Nanobody variants against glycerol dehydratase

The target is glycerol dehydratase from Bacillales: MNKSSIYITILYNSALPPNQIQEVCAGLEEEGVPFLLQKWDKAGSFIELGKEAASRSPLEVGIGIDQNEDLCVHHDKLKQEEPYLQDKLQNGRTLGKNAARLIKGLPLSL

The starting nanobody, numbered sequentially along its chain, is: EVQLLESGGGEVQPGGSLRLSCAASGFTIGLYSVSWYRQAPGKQREWVSVINFFGITNYAESVKGRFTISRDNAKNTLYLQMSSLRAEDTAVYYCAKPNPSSDNPLSYYWGQGTLVTVKP

Computed backbone of the complex, before any changes:
Amino acid sequence: MNKSSIYITILYNSALPPNQIQEVCAGLEEEGVPFLLQKWDKAGSFIELGKEAASRSPLEVGIGIDQNEDLCVHHDKLKQEEPYLQDKLQNGRTLGKNAARLIKGLPLSL
Amino acid sequence: EVQLLESGGGEVQPGGSLRLSCAASGFTIGLYSVSWYRQAPGKQREWVSVINFFGITNYAESVKGRFTISRDNAKNTLYLQMSSLRAEDTAVYYCAKPNPSSDNPLSYYWGQGTLVTVKP
């Protein structure tokens, strides 16, 4: 694995249309953080998906989005039920922006 | 239960230095983005500095070059080293950990604060 790679994984439930995920991606892009978008075909909560996304990410930070349109920012080393951030997908742009700001060491914003 | 306890405030002359501490319990400080904020009398609370889980730091423009945020993961403690203090730095200083939820996306756990007074 390339140690200098800087990206986070986004896992989203395959039942969601990809265009609903675009706002999360836009939030990350606004702050300049690369991402890898992957479908998740199995059952799972946004917490479980976030933790799994984090475990796949070189930065140990990931985003999980479940079929109920709940999402979180999680870390590989956090307790499963204690993600960094959580929100509804309707606020996905702000959550993506703040995921990037956490990674960059910037204050969170609305 | 998350708890944050600030200490190290006091009175200081202009140009002086102070080191603030924030003892954390109920979470591992090195795994989170943790911040210092301050509130002067009659003003809104304002962000001062942050350190994230990678150790990347950032500062408000008004304190850049004068304040240094750091942490000691073995003691689970956040620090703010303040130097070249000015009268406008007089405020209650708080450490903060994010506590976001769907209902309160910018919610924080706060300490009780520690008062820094820079004499005129």

All structures and effects on binding described here are predicted by computation, and none has been measured.

1. What does F54T do in the binder's CDR2 loop, where F54 rests against target L59 and I103? The rank is about the same, so the starting design remains the running best. Threonine makes no lasting contact with the target, which suggests that the phenyl ring's packing adds little by itself.

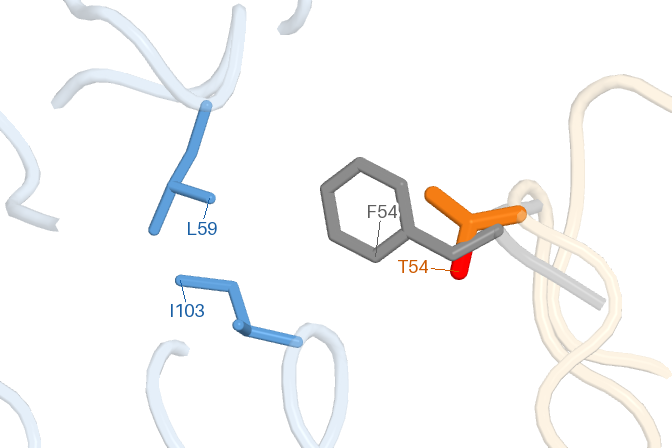
F54T beside target L59 and I103, with the old side chain in gray, the new one in orange and target residues in blue. Each close-up shows one of several predicted models, with close polar atoms joined by dashes; the description keeps to bonds found in a majority of the models.

2. Binder V50, also in CDR2, lies against target L106, so how does V50M fare? The predicted effect is negative, and valine stays. The variant cannot be placed on the target with confidence, but a long, flexible methionine may fit poorly where a compact side chain sat.

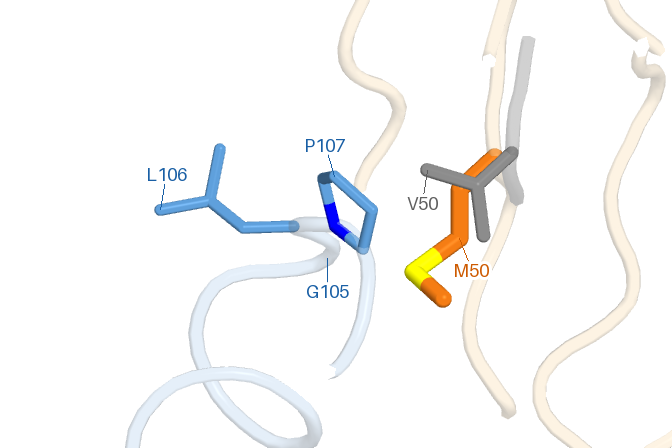
V50M with target G105, L106 and P107.

3. What follows from L106W in the binder's CDR3, where leucine touches target L108, S109 and L110? The design ranks lower and is set aside. No reliable binding arrangement emerges, perhaps because tryptophan is too bulky to settle against the end of the target chain.

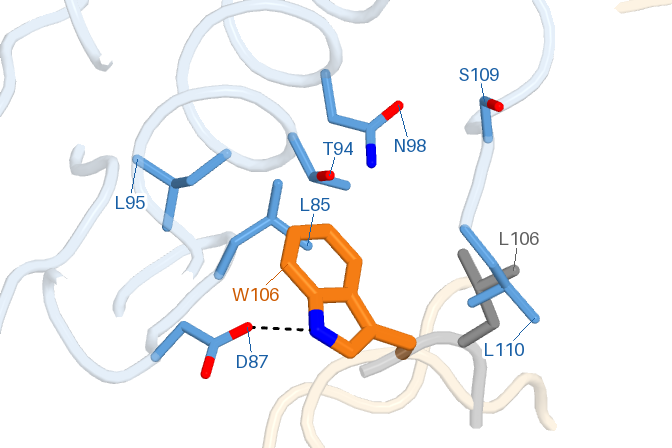
L106W among target residues including L85, N98, S109 and L110.

4. The ring of binder F53 in CDR2 meets target V61, H75 and Y84; how does F53I compare? It ranks far lower than the running best. Its contacts are uncertain, but a branched isoleucine probably cannot reproduce the fit of a flat ring against histidine and tyrosine.

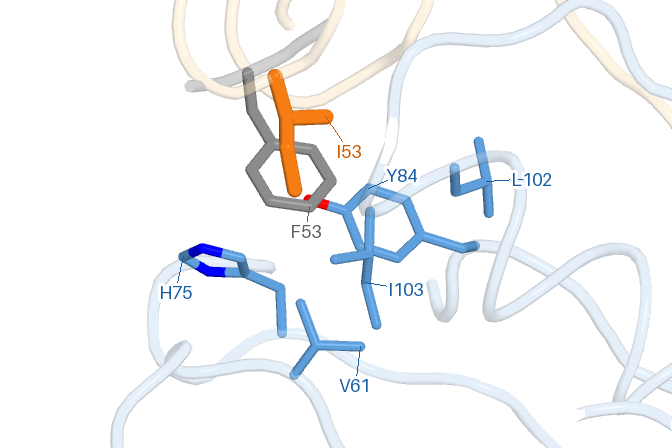
F53I with target V61, H75, Y84, L102 and I103.

5. What about S102R in the binder's CDR3, where serine only grazes target Q86 and D87? The predicted effect is neutral, and the change is not kept. Arginine reaches target F46 and forms a salt bridge with target D70, but it also approaches the positive charge of target K88. Attraction and repulsion may roughly cancel.

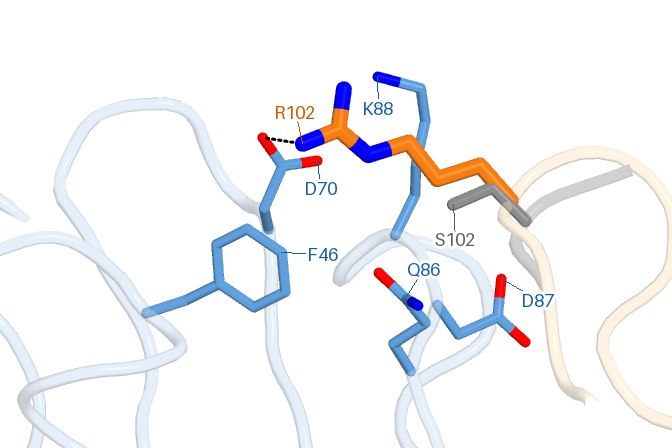
S102R with target F46, D70, Q86, D87 and K88.

6. Binder N58 in CDR2 hydrogen-bonds to the backbone of target K104 and G105 and lies against target G105 and L106, so what does N58V do? The predicted effect is strongly negative. The modelled complex is unreliable, though a likely cause is that valine's side chain cannot form hydrogen bonds.

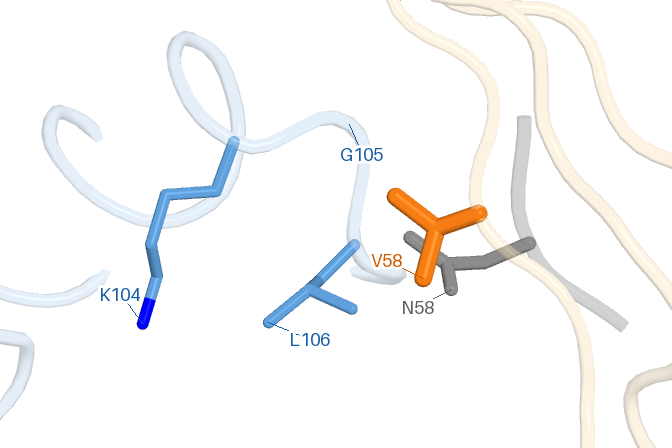
N58V with target K104, G105 and L106.

7. How does N58L fare, putting a side chain nearer asparagine's size against that same target loop? It too ranks far lower, and N58 stays. Again the binder's placement is uncertain. Together, these rounds suggest that the position depends on its polar amide, for which hydrophobic bulk is a poor substitute.

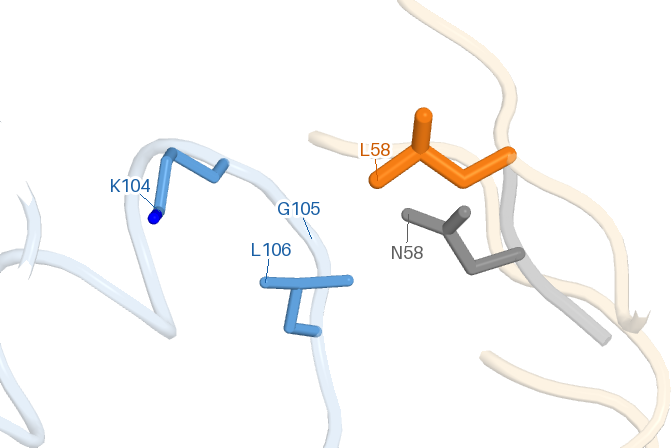
N58L with target K104, G105 and L106.

8. What happens with Y108F, which removes the hydroxyl from a binder CDR3 tyrosine that only brushes target L108? The variant ranks lower, so tyrosine is retained. There is no dependable structure for it, and the original light contact does not explain the drop.

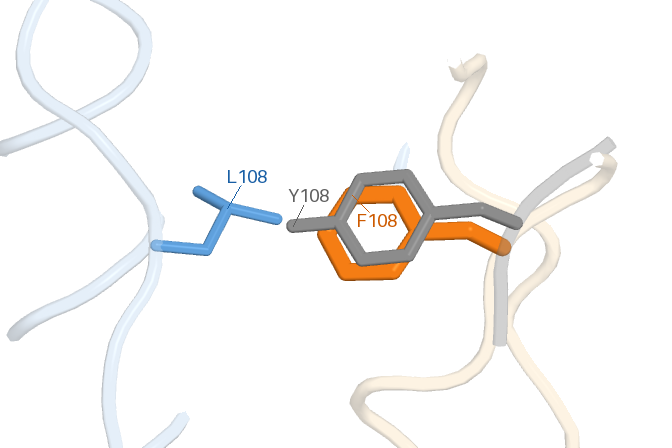
Y108F beside target L108.

9. Where does F53A rank, leaving only a methyl group where the binder's ring meets target V61, H75 and Y84? It ranks lower than the running best, though the fall is smaller than with isoleucine. Its placement is also unresolved. Since the larger replacement fares worse, aromatic shape seems to matter more here than volume alone.

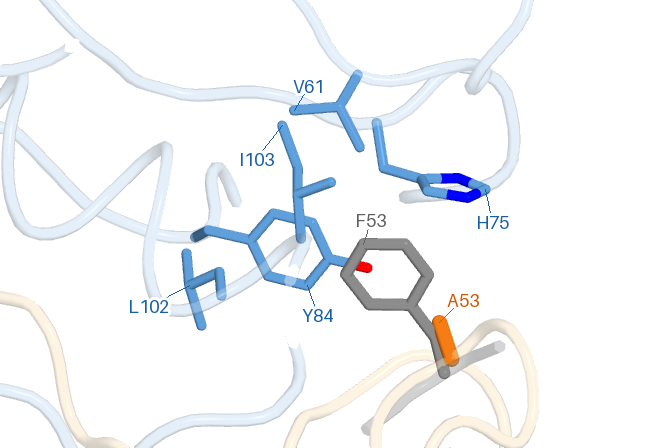
F53A with target V61, H75, Y84, L102 and I103.

10. What comes of F54Y, adding a hydroxyl to the binder ring that touches target L59 and I103? The predicted effect is positive, and this becomes the running best. Tyrosine lies against target M1 and I103 and hydrogen-bonds to the backbone of target L59. Elsewhere, binder Y32 gains a hydrogen bond to target E82. The backbone bond plausibly explains the gain, since phenylalanine lacks a hydroxyl and threonine is probably too short to reach.

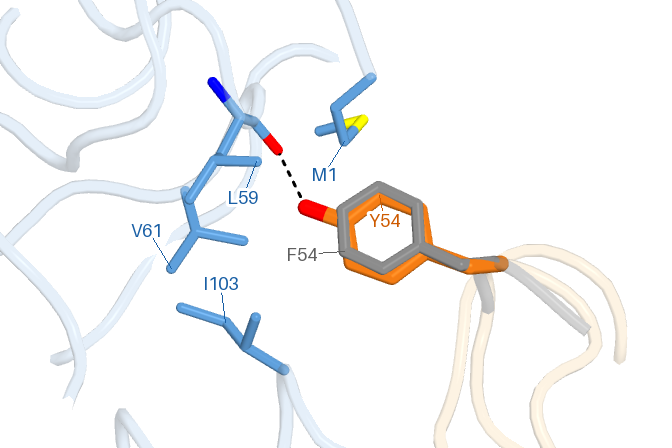
F54Y with target M1, L59, V61 and I103.

11. With Y54 in place, binder S102 lightly touches target D70, Q86, D87 and K88; what does S102L do? It ranks higher and is carried forward. Leucine settles against target F46, D70, Q86 and D87. It probably fills space that serine leaves open, without the charge that arginine brings near target K88. Binder P100 also gains packing and a backbone hydrogen bond with target Q86.

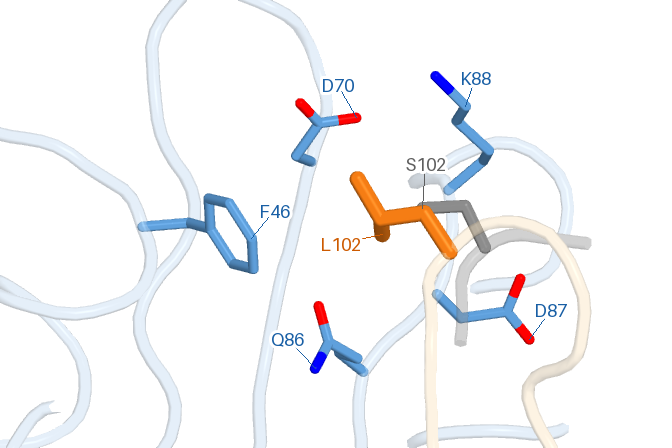
S102L with target F46, D70, Q86, D87 and K88.

12. Binder N104 in CDR3 has no persistent contact with the target, so how does N104R turn out? The predicted effect is positive, and R104 joins Y54 and L102 in the running best. Arginine makes no persistent contact either, but its neighbours shift. Binder L106 gains target L85 and binder Y108 gains target L110, while binder P100 loses its contacts with target Q86 and binder P105 leaves target D87. The loop may be sitting differently, though the contacts offer no direct explanation.

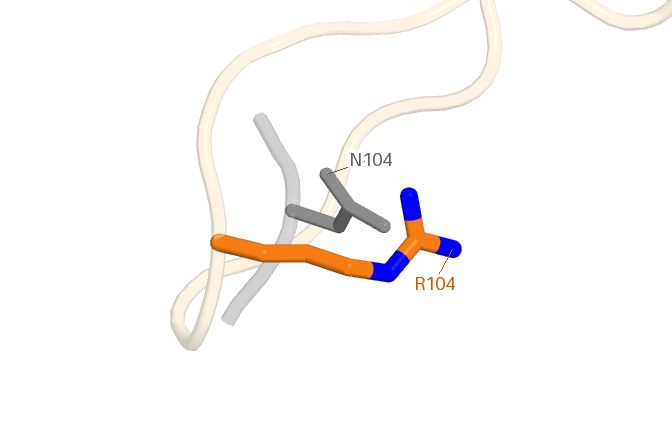
N104R, with no target residue close enough to be drawn.

13. What is the effect of L106F, now that this binder leucine sits against target L85, L108 and L110? The design ranks far lower, and leucine stays. Phenylalanine touches the same residues, while binder L102 loses contact with target D70. Given the earlier result with tryptophan, this site seems to suit leucine's shape better than an aromatic ring, which may displace nearby parts of CDR3.

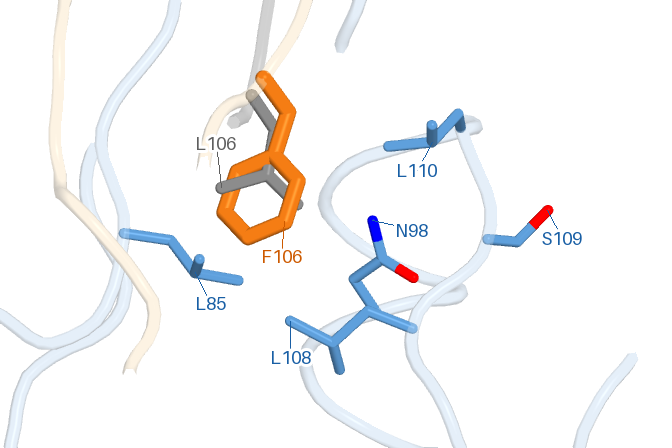
L106F with target L85, N98, L108, S109 and L110.

14. Binder N52 in CDR2 hydrogen-bonds to the backbone of target L102 and I103 and touches target G105; how does N52S compare? The predicted effect is strongly negative, so the change is dropped. Serine only skims those residues, although binder P100 regains contact with target Q86. Being polar is apparently not enough, as serine seems too short to make the amide's bonds.

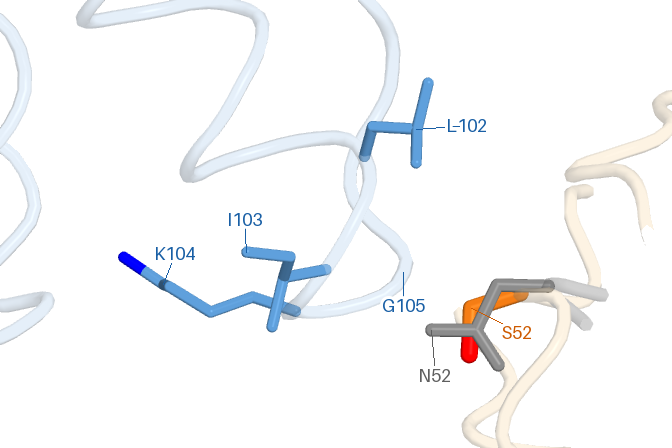
N52S with target L102, I103, K104 and G105.

15. What does Y54F do to the running best, whose tyrosine touches target L59 and I103 and hydrogen-bonds to the L59 backbone? It ranks far lower, and Y54 is kept. Phenylalanine preserves the packing but loses the hydrogen bond. Only the hydroxyl differs, which supports the idea that this bond is the position's main contribution.

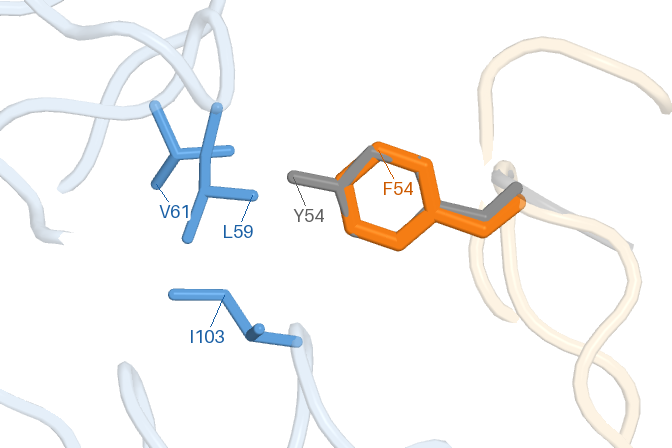
Y54F with target L59, V61 and I103.

16. How does Y32P fare in the binder's CDR1, where tyrosine lies against target L78 and Y84? The predicted effect is large and negative, leaving the running best unchanged. Proline keeps only target Y84. In CDR3, binder L102 loses target F46 and D70 and binder L106 loses target L85, though binder Y108 gains target L108. Removing the ring and constraining the backbone may shift how the whole nanobody sits.

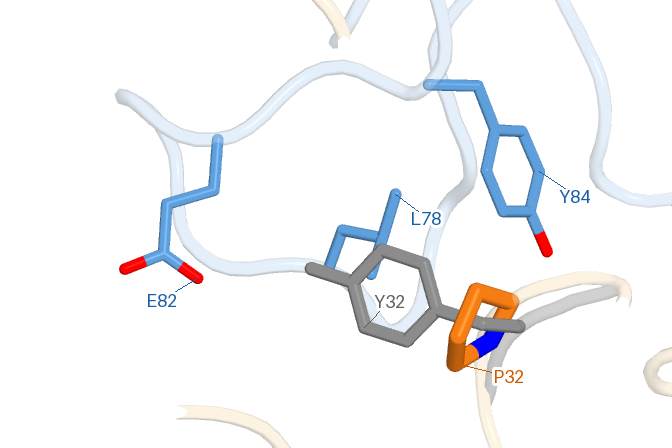
Y32P with target L78, E82 and Y84.

The best design overall carries F54Y, S102L and N104R. It ranks far higher than the start, and its interface is predicted with confidence.

Its sequence is: EVQLLESGGGEVQPGGSLRLSCAASGFTIGLYSVSWYRQAPGKQREWVSVINFYGITNYAESVKGRFTISRDNAKNTLYLQMSSLRAEDTAVYYCAKPNPSLDRPLSYYWGQGTLVTVKP

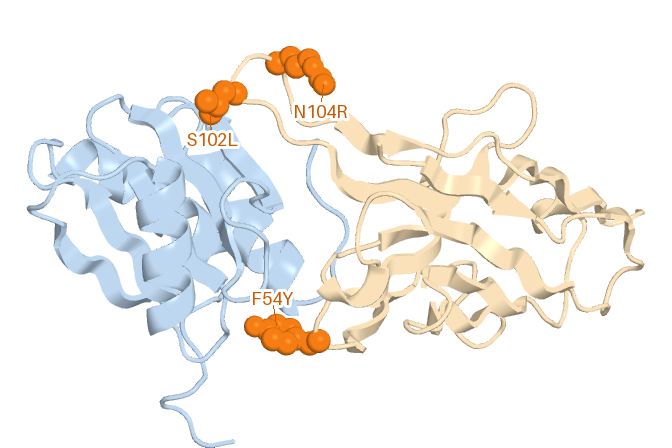
The whole final complex, with the target in pale blue, the binder in pale orange and the side chains changed by F54Y, S102L and N104R as orange spheres.

The predictions favor a binder whose CDR2 hydrogen-bonds to the target's backbone. That means asparagine at 52 for target L102 and I103, asparagine at 58 for target G105, and tyrosine at 54 for target L59. They also favor aromatic rings at binder positions 32 and 53, around target Y84, and a compact valine at 50 against target L106.

In CDR3, the predictions favor leucine at 102 beside target F46, and leucine at 106 against target L85, L108 and L110. Arginine at 104 and tyrosine at 108 are preferred too, for less clear reasons. The changes predicted to weaken binding, and so best avoided, are those that remove CDR2's hydrogen-bonding groups, replace the rings at 32 or 53 with aliphatic side chains, or add bulk at 50 or 106.